# Mutational analysis of a minibinder designed against WhiB3

The target is the 4Fe-4S Wbl-type domain of WhiB3, a redox- and pH-responsive transcriptional regulator from Mycobacterium tuberculosis. The site is formed mostly by loops, with some helical surface, and combines aromatic and aliphatic side chains with several charged ones. All structures and effects on binding described here are computed, and none has been tested experimentally.

Target sequence: LCRGMDSSMFFHPDGERGRARTQREQRAKEMCRRCPVIEACRSHALEVGEPYGVWGGLSESERDL

Starting binder, 93 residues: SARTLAVAAAVLDEKTGEELEKAIFNAVNSLMKKKGPEYALMLKAKKGELTGALFVKESPDADAIIAEAKKLAEKILKKAKKKGKVPSFRIKA

Structure prediction before any mutation:
């Protein structure tokens, strides 16, 4: 549920790595799974080549592939 | 399916980017709370750019809602551009 929420839940702070990074990704993905527009969000991020954050249930590294 | 409003802006300093992120995020969320359709809003200022998108679940009102959200974002970004803080921006529905 992205509505009304601070975007920081979907974007990594500078230098975040390891468990903290993985935990943020998992929390963001869980929220995306309940999102009624998840497909549009994912398609957009892939189309425009969005480099940062979790969009439509996909992490930064997943979109690079 | 959903209707999408995409936003991208070049921003000259980090503070301005953060202020614009908050302003646009708050304005669009307030609009969407009044309109009722399900939606998602992703917006982030980082490394000299402000990027994001609004996704509105398809409904009879979705096109009108996207148009109103576009006007809100344009108003905010045009003001920042007049102040010399945003060299360019693009909003696509």
């Amino acid at each position: 549920l992205c509505r009304g929420m601070d975007s920081s839940m979907f974007f990594h702070p500078d230098g975040e790595r390891g468990r903290a990074r993985t935990q943020r990704e998992q929390r963001a993905k869980e929220m995306c799974r309940r999102c009624p527009v998840i497909e549009a969000c994912r398609s957009h991020a892939l189309e425009v080549g969005e480099p940062y954050g979790v969009w439509g249930g996909l992490s930064e590294s997943e979109r690079d592939l | 399916s959903a209707r999408t409003l995409a936003v991208a802006a070049a921003v000259l300093d980090e503070k301005t980017g953060e202020e614009l992120e908050k302003a646009i995020f708050n304005a669009v969320n307030s609009l969407m709370k009044k309109k009722g359709p399900e939606y998602a809003l992703m917006l982030k200022a980082k490394k000299g750019e402000l990027t994001g998108a609004l996704f509105v679940k398809e409904s009879p009102d979705a096109d009108a809602i996207i148009a109103e959200a576009k006007k809100l974002a344009e108003k905010i970004l045009k003001k920042a551009k007049k102040k010399g803080k945003v060299p360019s921006f693009r909003i696509k529905a």

The starting binder meets the target mainly through strand 2, strand 3 and helix 1. Each variant is made from the running best and compared with it, and its mutations are carried forward only where stated. Residues belong to the binder unless identified as the target's.

1. Tyr39 to Phe and Met42 to Thr both alter strand 2, where Tyr39 lies against target Arg3 and Met42 against target Phe10, Phe11 and Trp55. All told, the variant is predicted to bind far more weakly. No reliable bound arrangement emerges. Short, polar threonine probably cannot cover the aromatic patch as methionine does, although the two mutations are not separated here.

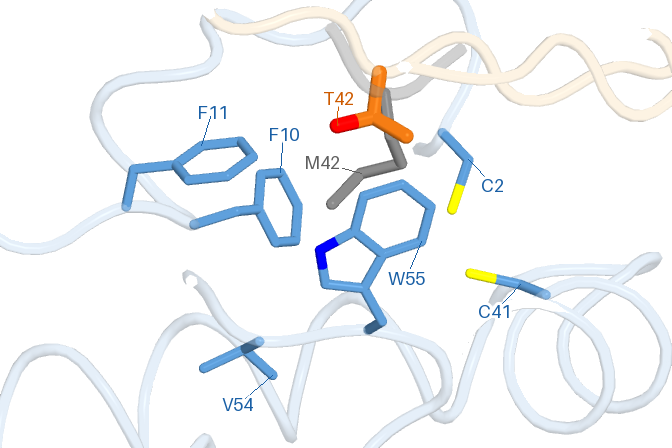
Met42 to Thr, with the old side chain in gray, the new one in orange and target residues, including Phe10, Phe11 and Trp55, in blue. Here and below, any dashes link polar atoms that lie close in one sampled model; only those that persist from model to model count as bonds in the text.

2. Thr51 to Arg in strand 3 accompanies Pro87 to Arg in strand 4. Thr51 only grazes target Glu50, and Pro87 makes no persistent contact. The pair is predicted to stabilize binding, and both mutations are carried forward. Arg51 forms a salt bridge with target Glu50 and rests on target Pro51, while Arg87 remains unengaged. A long, positive side chain reaching the acidic loop is the likelier source of the gain.

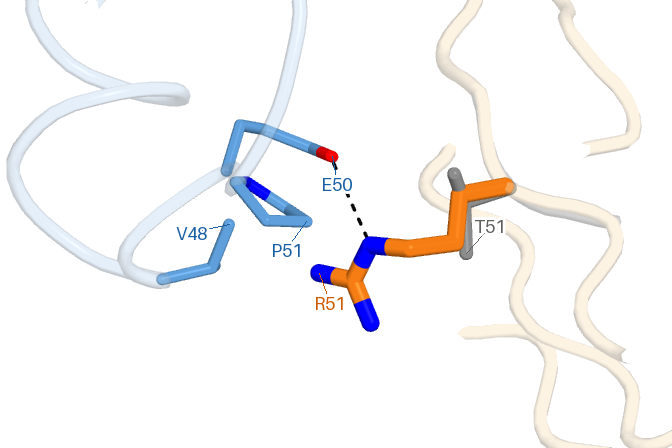
Thr51 to Arg, with target Val48, Glu50 and Pro51.

3. Lys44 to Leu in strand 2 and Ala53 to Leu in strand 3 replace residues that touch target Phe11 and His44, respectively. With these mutations, the binder's modeled hold on the target loosens greatly. The complex cannot be placed with confidence. Leucine may be too bulky for the space alanine occupies, or may substitute poorly for lysine's flexible chain.

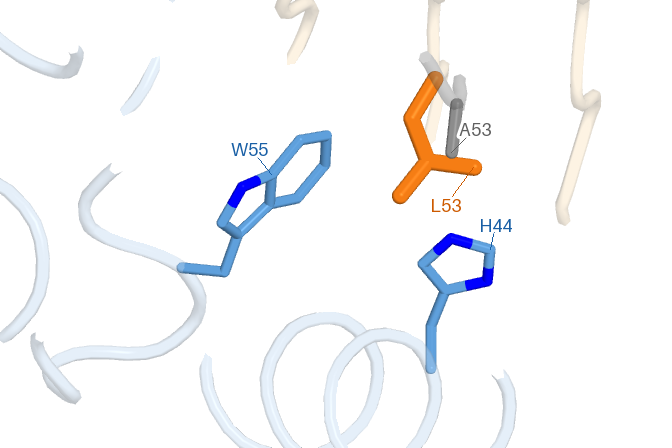
Ala53 to Leu, with target His44 and Trp55.

4. Phe25 to Lys in helix 1 is combined with Lys46 to Glu in strand 2. In the running best, Phe25 contacts target Met5 and Lys46 contacts target Tyr52. Predicted affinity falls. Lys25 gains a salt bridge to target Asp6 and a hydrogen bond to target Ser7, but Asn29 loses its hydrogen bond to the backbone of target Gly4. Glu46 still meets the tyrosine but sits near target Asp14, and this repulsion may outweigh the gains.

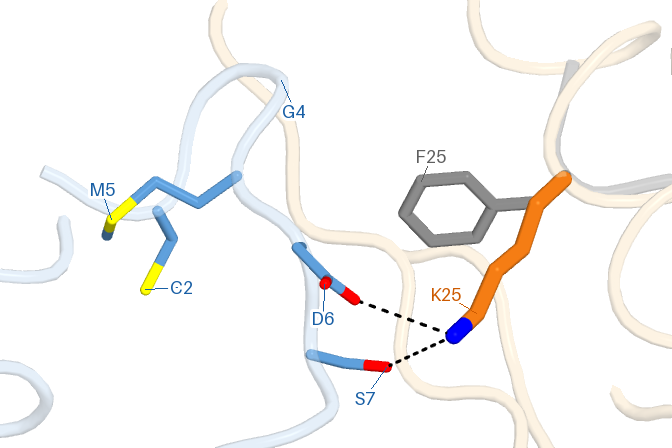
Phe25 to Lys, with target Met5, Asp6 and Ser7.

5. Val11 to Gly in a loop and Met32 to Leu in helix 1 replace residues with no lasting target contact. Overall, this variant is expected to bind more strongly, and it becomes the running best. Neither new residue engages the target, so the contacts do not explain the improvement.

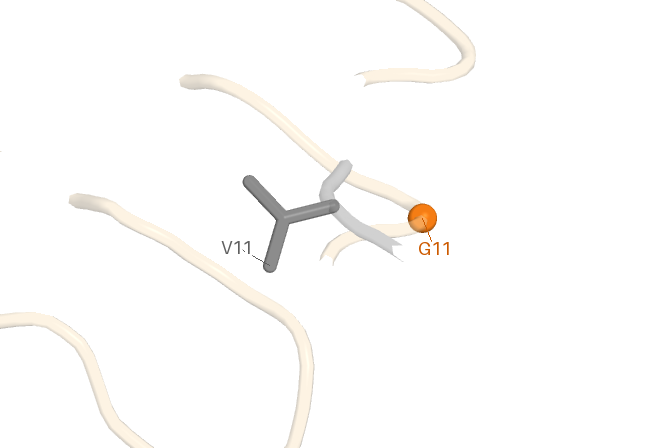
Val11 to Gly, with no target residue near enough to be drawn.

6. Ala9 to Val in strand 1 is paired with Leu43 to Ile in strand 2. Ala9 has no regular target partner, whereas Leu43 hydrogen-bonds through its backbone to target Ser7. The computed verdict is roughly neutral for binding, and neither mutation is kept. Val9 stays out of contact, Ile43 preserves the bond, and Ala53 now touches target Trp55. A main-chain bond can plausibly survive such a conservative exchange.

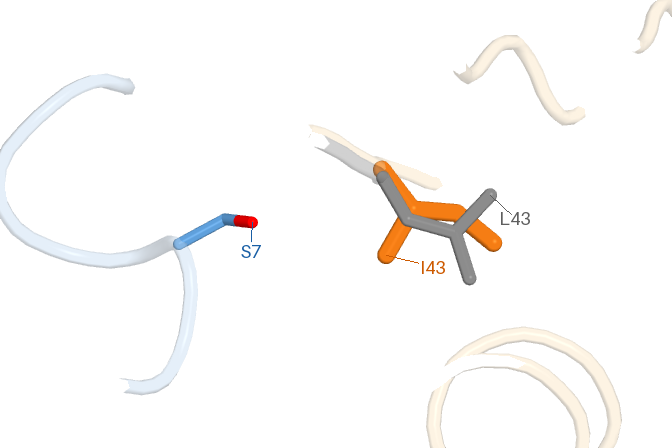
Leu43 to Ile, with target Ser7.

7. Ala40 to Tyr in strand 2 comes with Lys47 to Ile in a loop. Ala40 sits against target Cys2, and Lys47 brushes target Tyr52. The predicted hold on the target becomes much looser. The model gives no dependable binding position. Crowding by the large tyrosine ring is a reasonable explanation, but an effect of losing Lys47 cannot be excluded.

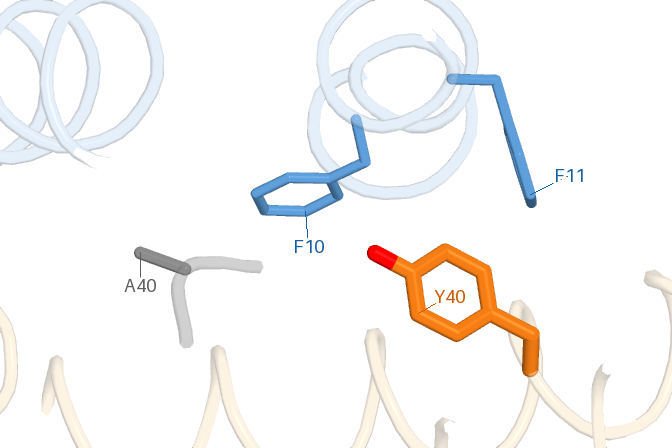
Ala40 to Tyr, with the old binder overlaid on the new pose and target Phe10 and Phe11 shown.

8. Leu43 to Ile is made alone, at the position whose backbone bonds to target Ser7. Computed affinity stays about level with the running best. The bond persists, and added contacts of Asn26 with target Met5 and Ala53 with target Trp55 bring no evident benefit. The two isomeric side chains appear interchangeable here.

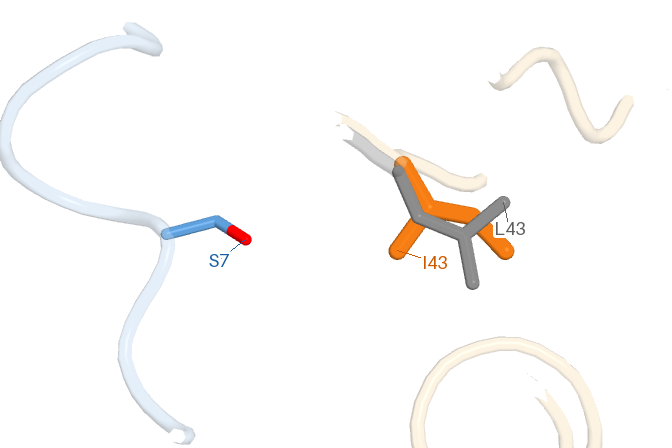
Leu43 to Ile, beside target Ser7.

9. Ala40 to Leu enlarges the strand 2 residue that rests on target Cys2. On balance, the variant is predicted to bind much as before. Leu40 reaches both Cys2 and Val37 of the target, and the backbones of Leu32, Lys33 and Lys35 form hydrogen bonds with target Arg3. The position seems to have room for a medium-sized aliphatic group without rewarding it.

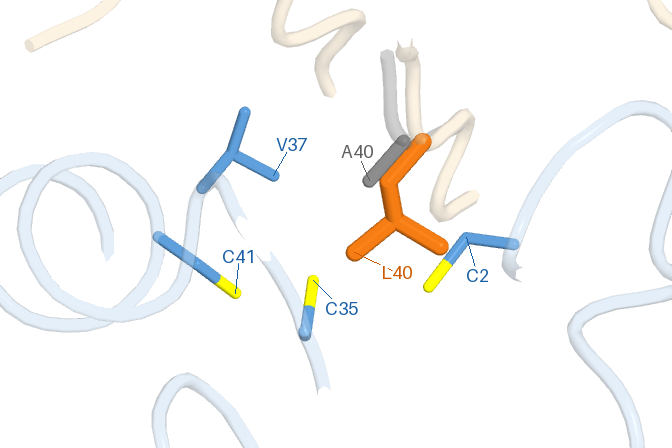
Ala40 to Leu, with target Cys2, Cys35, Val37 and Cys41.

10. Tyr39 to Phe and Leu41 to Val both lie in strand 2. Tyr39 leans on target Arg3, while Leu41 only skims target Cys2 and Ser7. The change is modeled as essentially neutral for binding. Both replacements keep those contacts, and the backbones of Lys33, Lys34 and Gly36 gain hydrogen bonds to target Arg3. This tolerance of Phe39 points to Met42 to Thr as the likelier cause of the loss in variant 1.

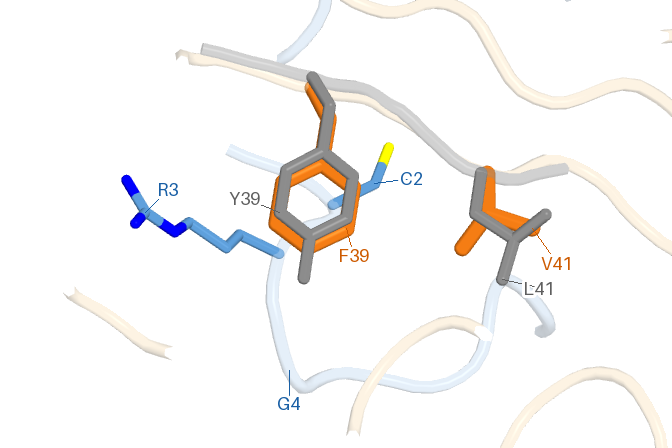
Tyr39 to Phe and Leu41 to Val, with target Cys2, Arg3 and Gly4.

11. Val56 to Trp replaces a strand 3 residue in marginal contact with target Val37. With this mutation, the modeled hold loosens. Trp56 is equally marginal, while Pro37 gains a backbone hydrogen bond to target Arg3 and Ala53 meets target Trp55. These contacts do not account for the loss; tryptophan may suit the binder's own sheet less well than valine.

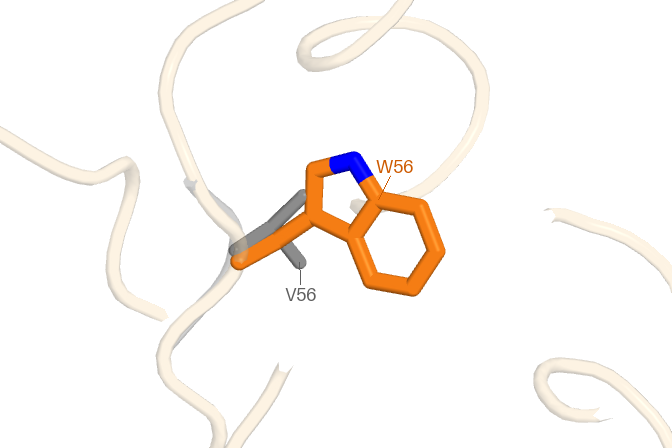
Val56 to Trp, with no target residue close enough to appear.

12. Lys33 to Leu alters a helix 1 residue that lightly touches target Met5. Predicted affinity rises slightly, and the mutation joins the running best. Leu33 makes only glancing contact with target Gly4, which leaves the small gain without a clear explanation at the interface.

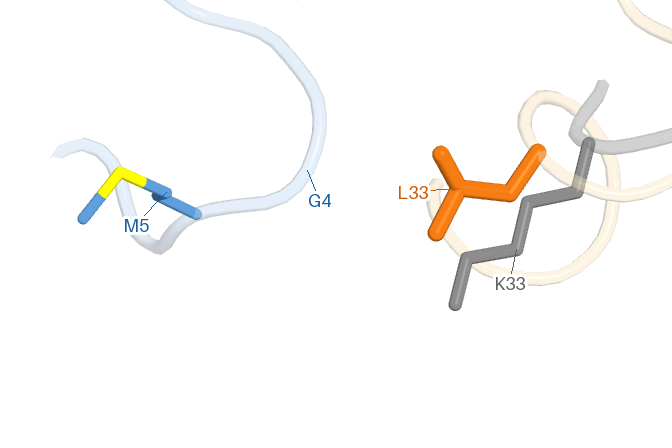
Lys33 to Leu, with target Gly4 and Met5.

13. Met42 to Glu is combined with Arg51 to Val. Met42 covers target Phe10, Phe11 and Trp55, and Arg51 pairs with target Glu50 while lying on target Pro51. Taken together, the mutations are expected to weaken binding severely. No trustworthy complex is obtained. Burying a carboxylate among aromatic rings is probably costly, and valine cannot form the salt bridge, so either may contribute.

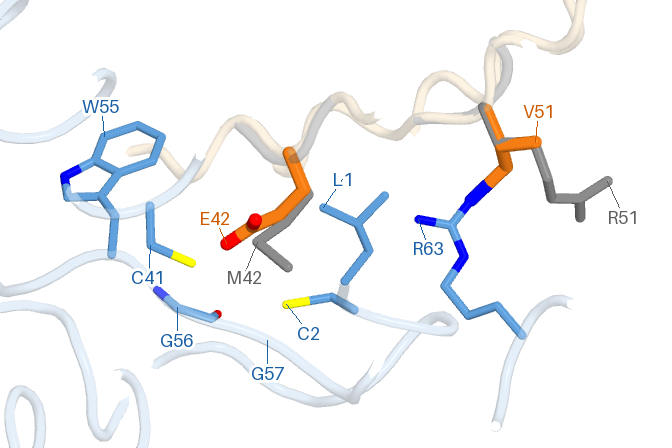
Met42 to Glu and Arg51 to Val, with the old binder overlaid on the new pose and target residues including Cys2, Cys41, Trp55 and Arg63.

14. Leu43 to Phe and Arg51 to Asn change the residues that bond to target Ser7 and Glu50, respectively. The predicted verdict is strongly destabilizing for binding. Phe43 retains the backbone bond and Lys35 gains one to target Arg3, but Asn51 scarcely reaches target Glu50 and leaves target Pro51. Loss of arginine's charge and length is the most visible explanation, although the bulk of Phe43 may also matter.

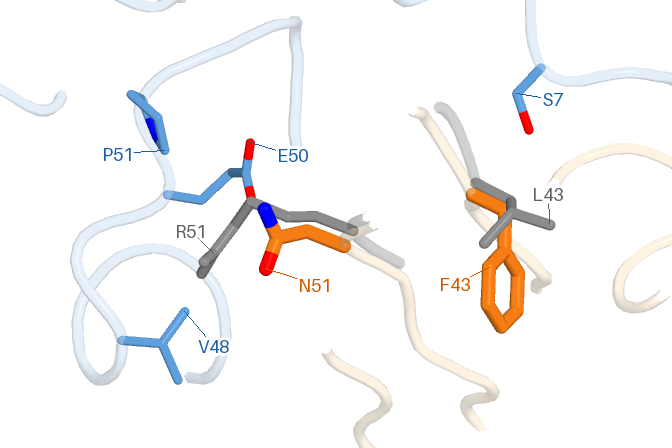
Leu43 to Phe and Arg51 to Asn, with target Ser7, Val48, Glu50 and Pro51.

15. Tyr39 to Glu accompanies Met42 to Tyr. In the running best, Tyr39 contacts target Arg3 and hydrogen-bonds to the backbone of target Gly4, while Met42 occupies the aromatic patch. The computed hold loosens sharply. This happens even though Glu39 forms a salt bridge with target Arg3 and Tyr42 keeps the aromatic contacts, reaches target Cys2 and Cys41, and bonds to the backbone of target Val54. Leu41 gains a backbone bond to target Cys2, but positions 29 and 39 lose their bonds to target Gly4. The larger, more polar residue at 42 may force a less favorable fit.

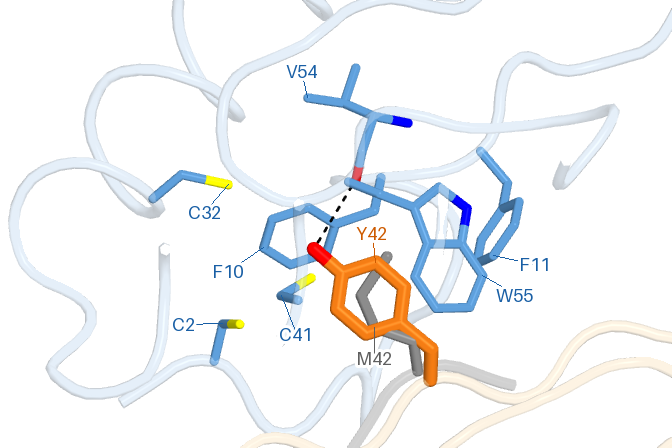
Met42 to Tyr, with target residues including Phe10, Phe11, Val54 and Trp55.

16. Tyr39 to Phe, now alone, removes the hydroxyl from a residue that contacts target Arg3 and bonds to target Gly4. All told, the variant is predicted to bind slightly more weakly. Phe39 only grazes target Cys2, Arg3 and Val37, and both its bond and that of Asn29 to target Gly4 disappear. The hydroxyl seems modestly useful when it has a partner, which would fit the neutral variant 10, whose parent lacks that bond.

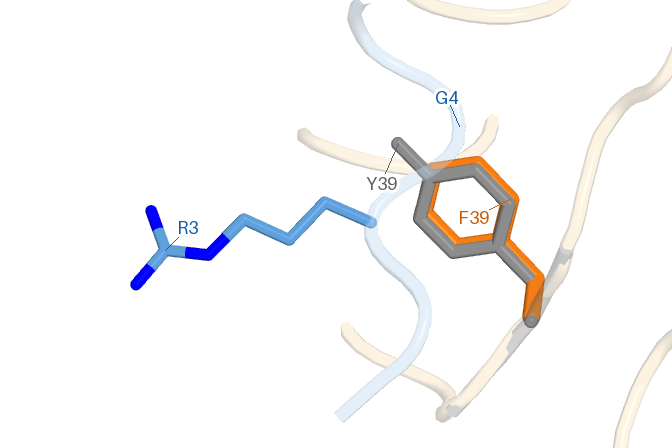
Tyr39 to Phe, with target Arg3 and Gly4.

17. Lys46 to Glu is paired with Arg51 to Val. The original residues form salt bridges with target Asp14 and Glu50 and lie against target Tyr52 and Pro51, respectively. The pair is computed to be highly destabilizing for binding. Glu46 brings a like charge close to target Asp14, and Val51 hardly meets target Glu50. Together with variants 4, 13 and 14, this suggests that the acidic loops favor positive partners, though neither mutation is tested alone.

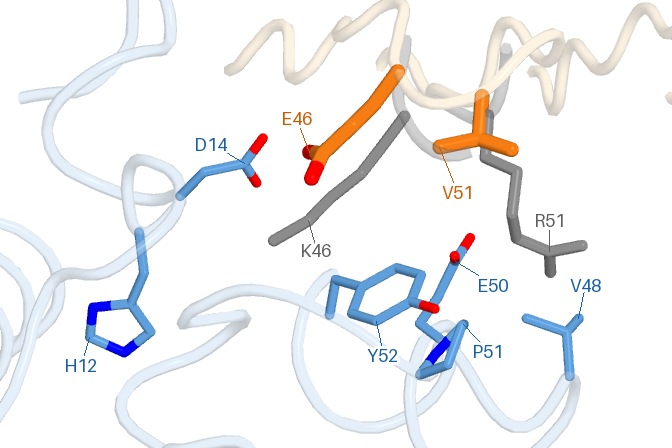
Lys46 to Glu and Arg51 to Val, with target residues including Asp14, Glu50, Pro51 and Tyr52.

18. Met42 to His and Leu43 to His replace the strand 2 neighbors that cover the aromatic patch and bond to target Ser7. The binder's predicted hold loosens greatly. His42 still touches the patch and bonds to the backbone of target Val54, but His43 loses the serine bond. Leu41 gains backbone bonds to target Cys2 and Gly4, while Phe25 leaves target Met5 and Asp6. Polar rings may suit this largely nonpolar surface poorly and shift the surrounding interface.

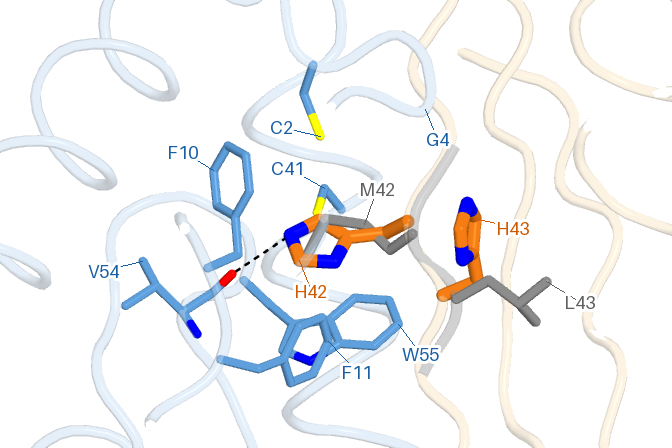
Met42 to His and Leu43 to His, with target residues including Phe10, Phe11, Val54 and Trp55.

19. Phe55 to Leu shrinks a strand 3 residue that lies against target Val37, Ala40, Cys41, His44 and Trp55. The modeled hold is about unchanged, and the mutation is not kept. Leu55 retains target Val37, Ala40 and Cys41. Elsewhere, Lys46 gains a bond to the backbone of target His12, while Asn29 loses its bond to target Gly4. Nonpolar coverage of the target helix may matter more here than an aromatic ring.

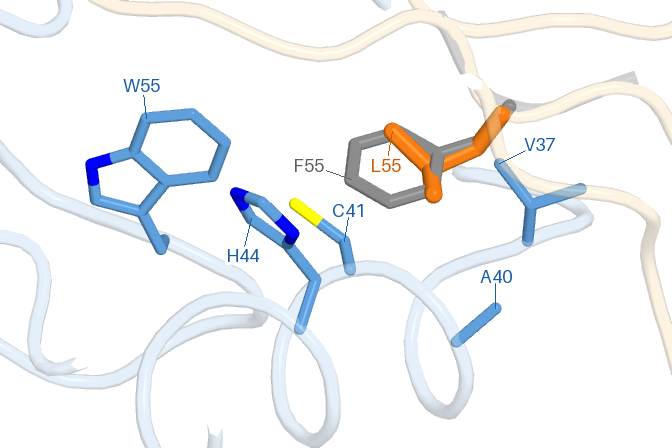
Phe55 to Leu, with target Val37, Ala40, Cys41, His44 and Trp55.

The best design overall is variant 12, which is predicted to bind far more strongly than the starting binder and has a confidently modeled interface. It carries Val11 to Gly, Met32 to Leu, Lys33 to Leu, Thr51 to Arg and Pro87 to Arg.

Final sequence: SARTLAVAAAGLDEKTGEELEKAIFNAVNSLLLKKGPEYALMLKAKKGELRGALFVKESPDADAIIAEAKKLAEKILKKAKKKGKVRSFRIKA

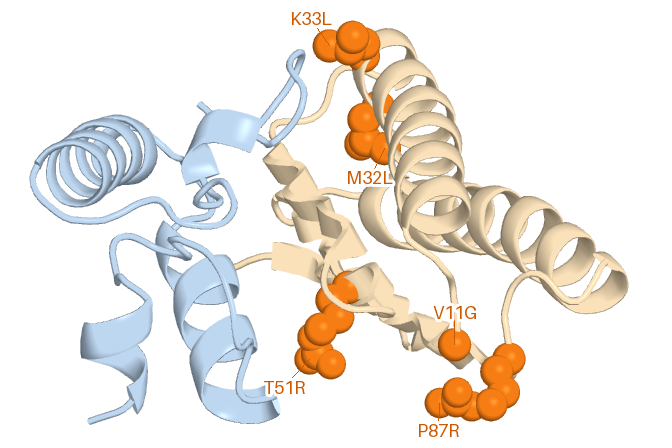
The final complex, with the target in pale blue, the binder in pale orange and side chains that differ from the start as orange spheres.

The predictions favor a binder with a nonpolar center and positive charges facing the target's acidic loops. At the center, flexible Met42 covers target Phe10, Phe11 and Trp55, and phenylalanine or leucine at 55 covers the helix around target Ala40 and Cys41. Long, basic Lys46 and Arg51 pair with target Asp14 and Glu50. Tyr39 and Asn29 bond to the backbone of target Gly4, and the main chain of leucine or isoleucine at 43 bonds to target Ser7.

The predictions disfavor variants with polar or charged residues at 42, an acid at 46, short neutral residues at 51, tyrosine at 40, leucines at both 44 and 53, or tryptophan at 56. All but the last of these come from paired mutations, so the individual contributions remain inferred. Additional contacts alone do not reliably improve predicted binding, and some gains arise at positions with little or no contact with the target.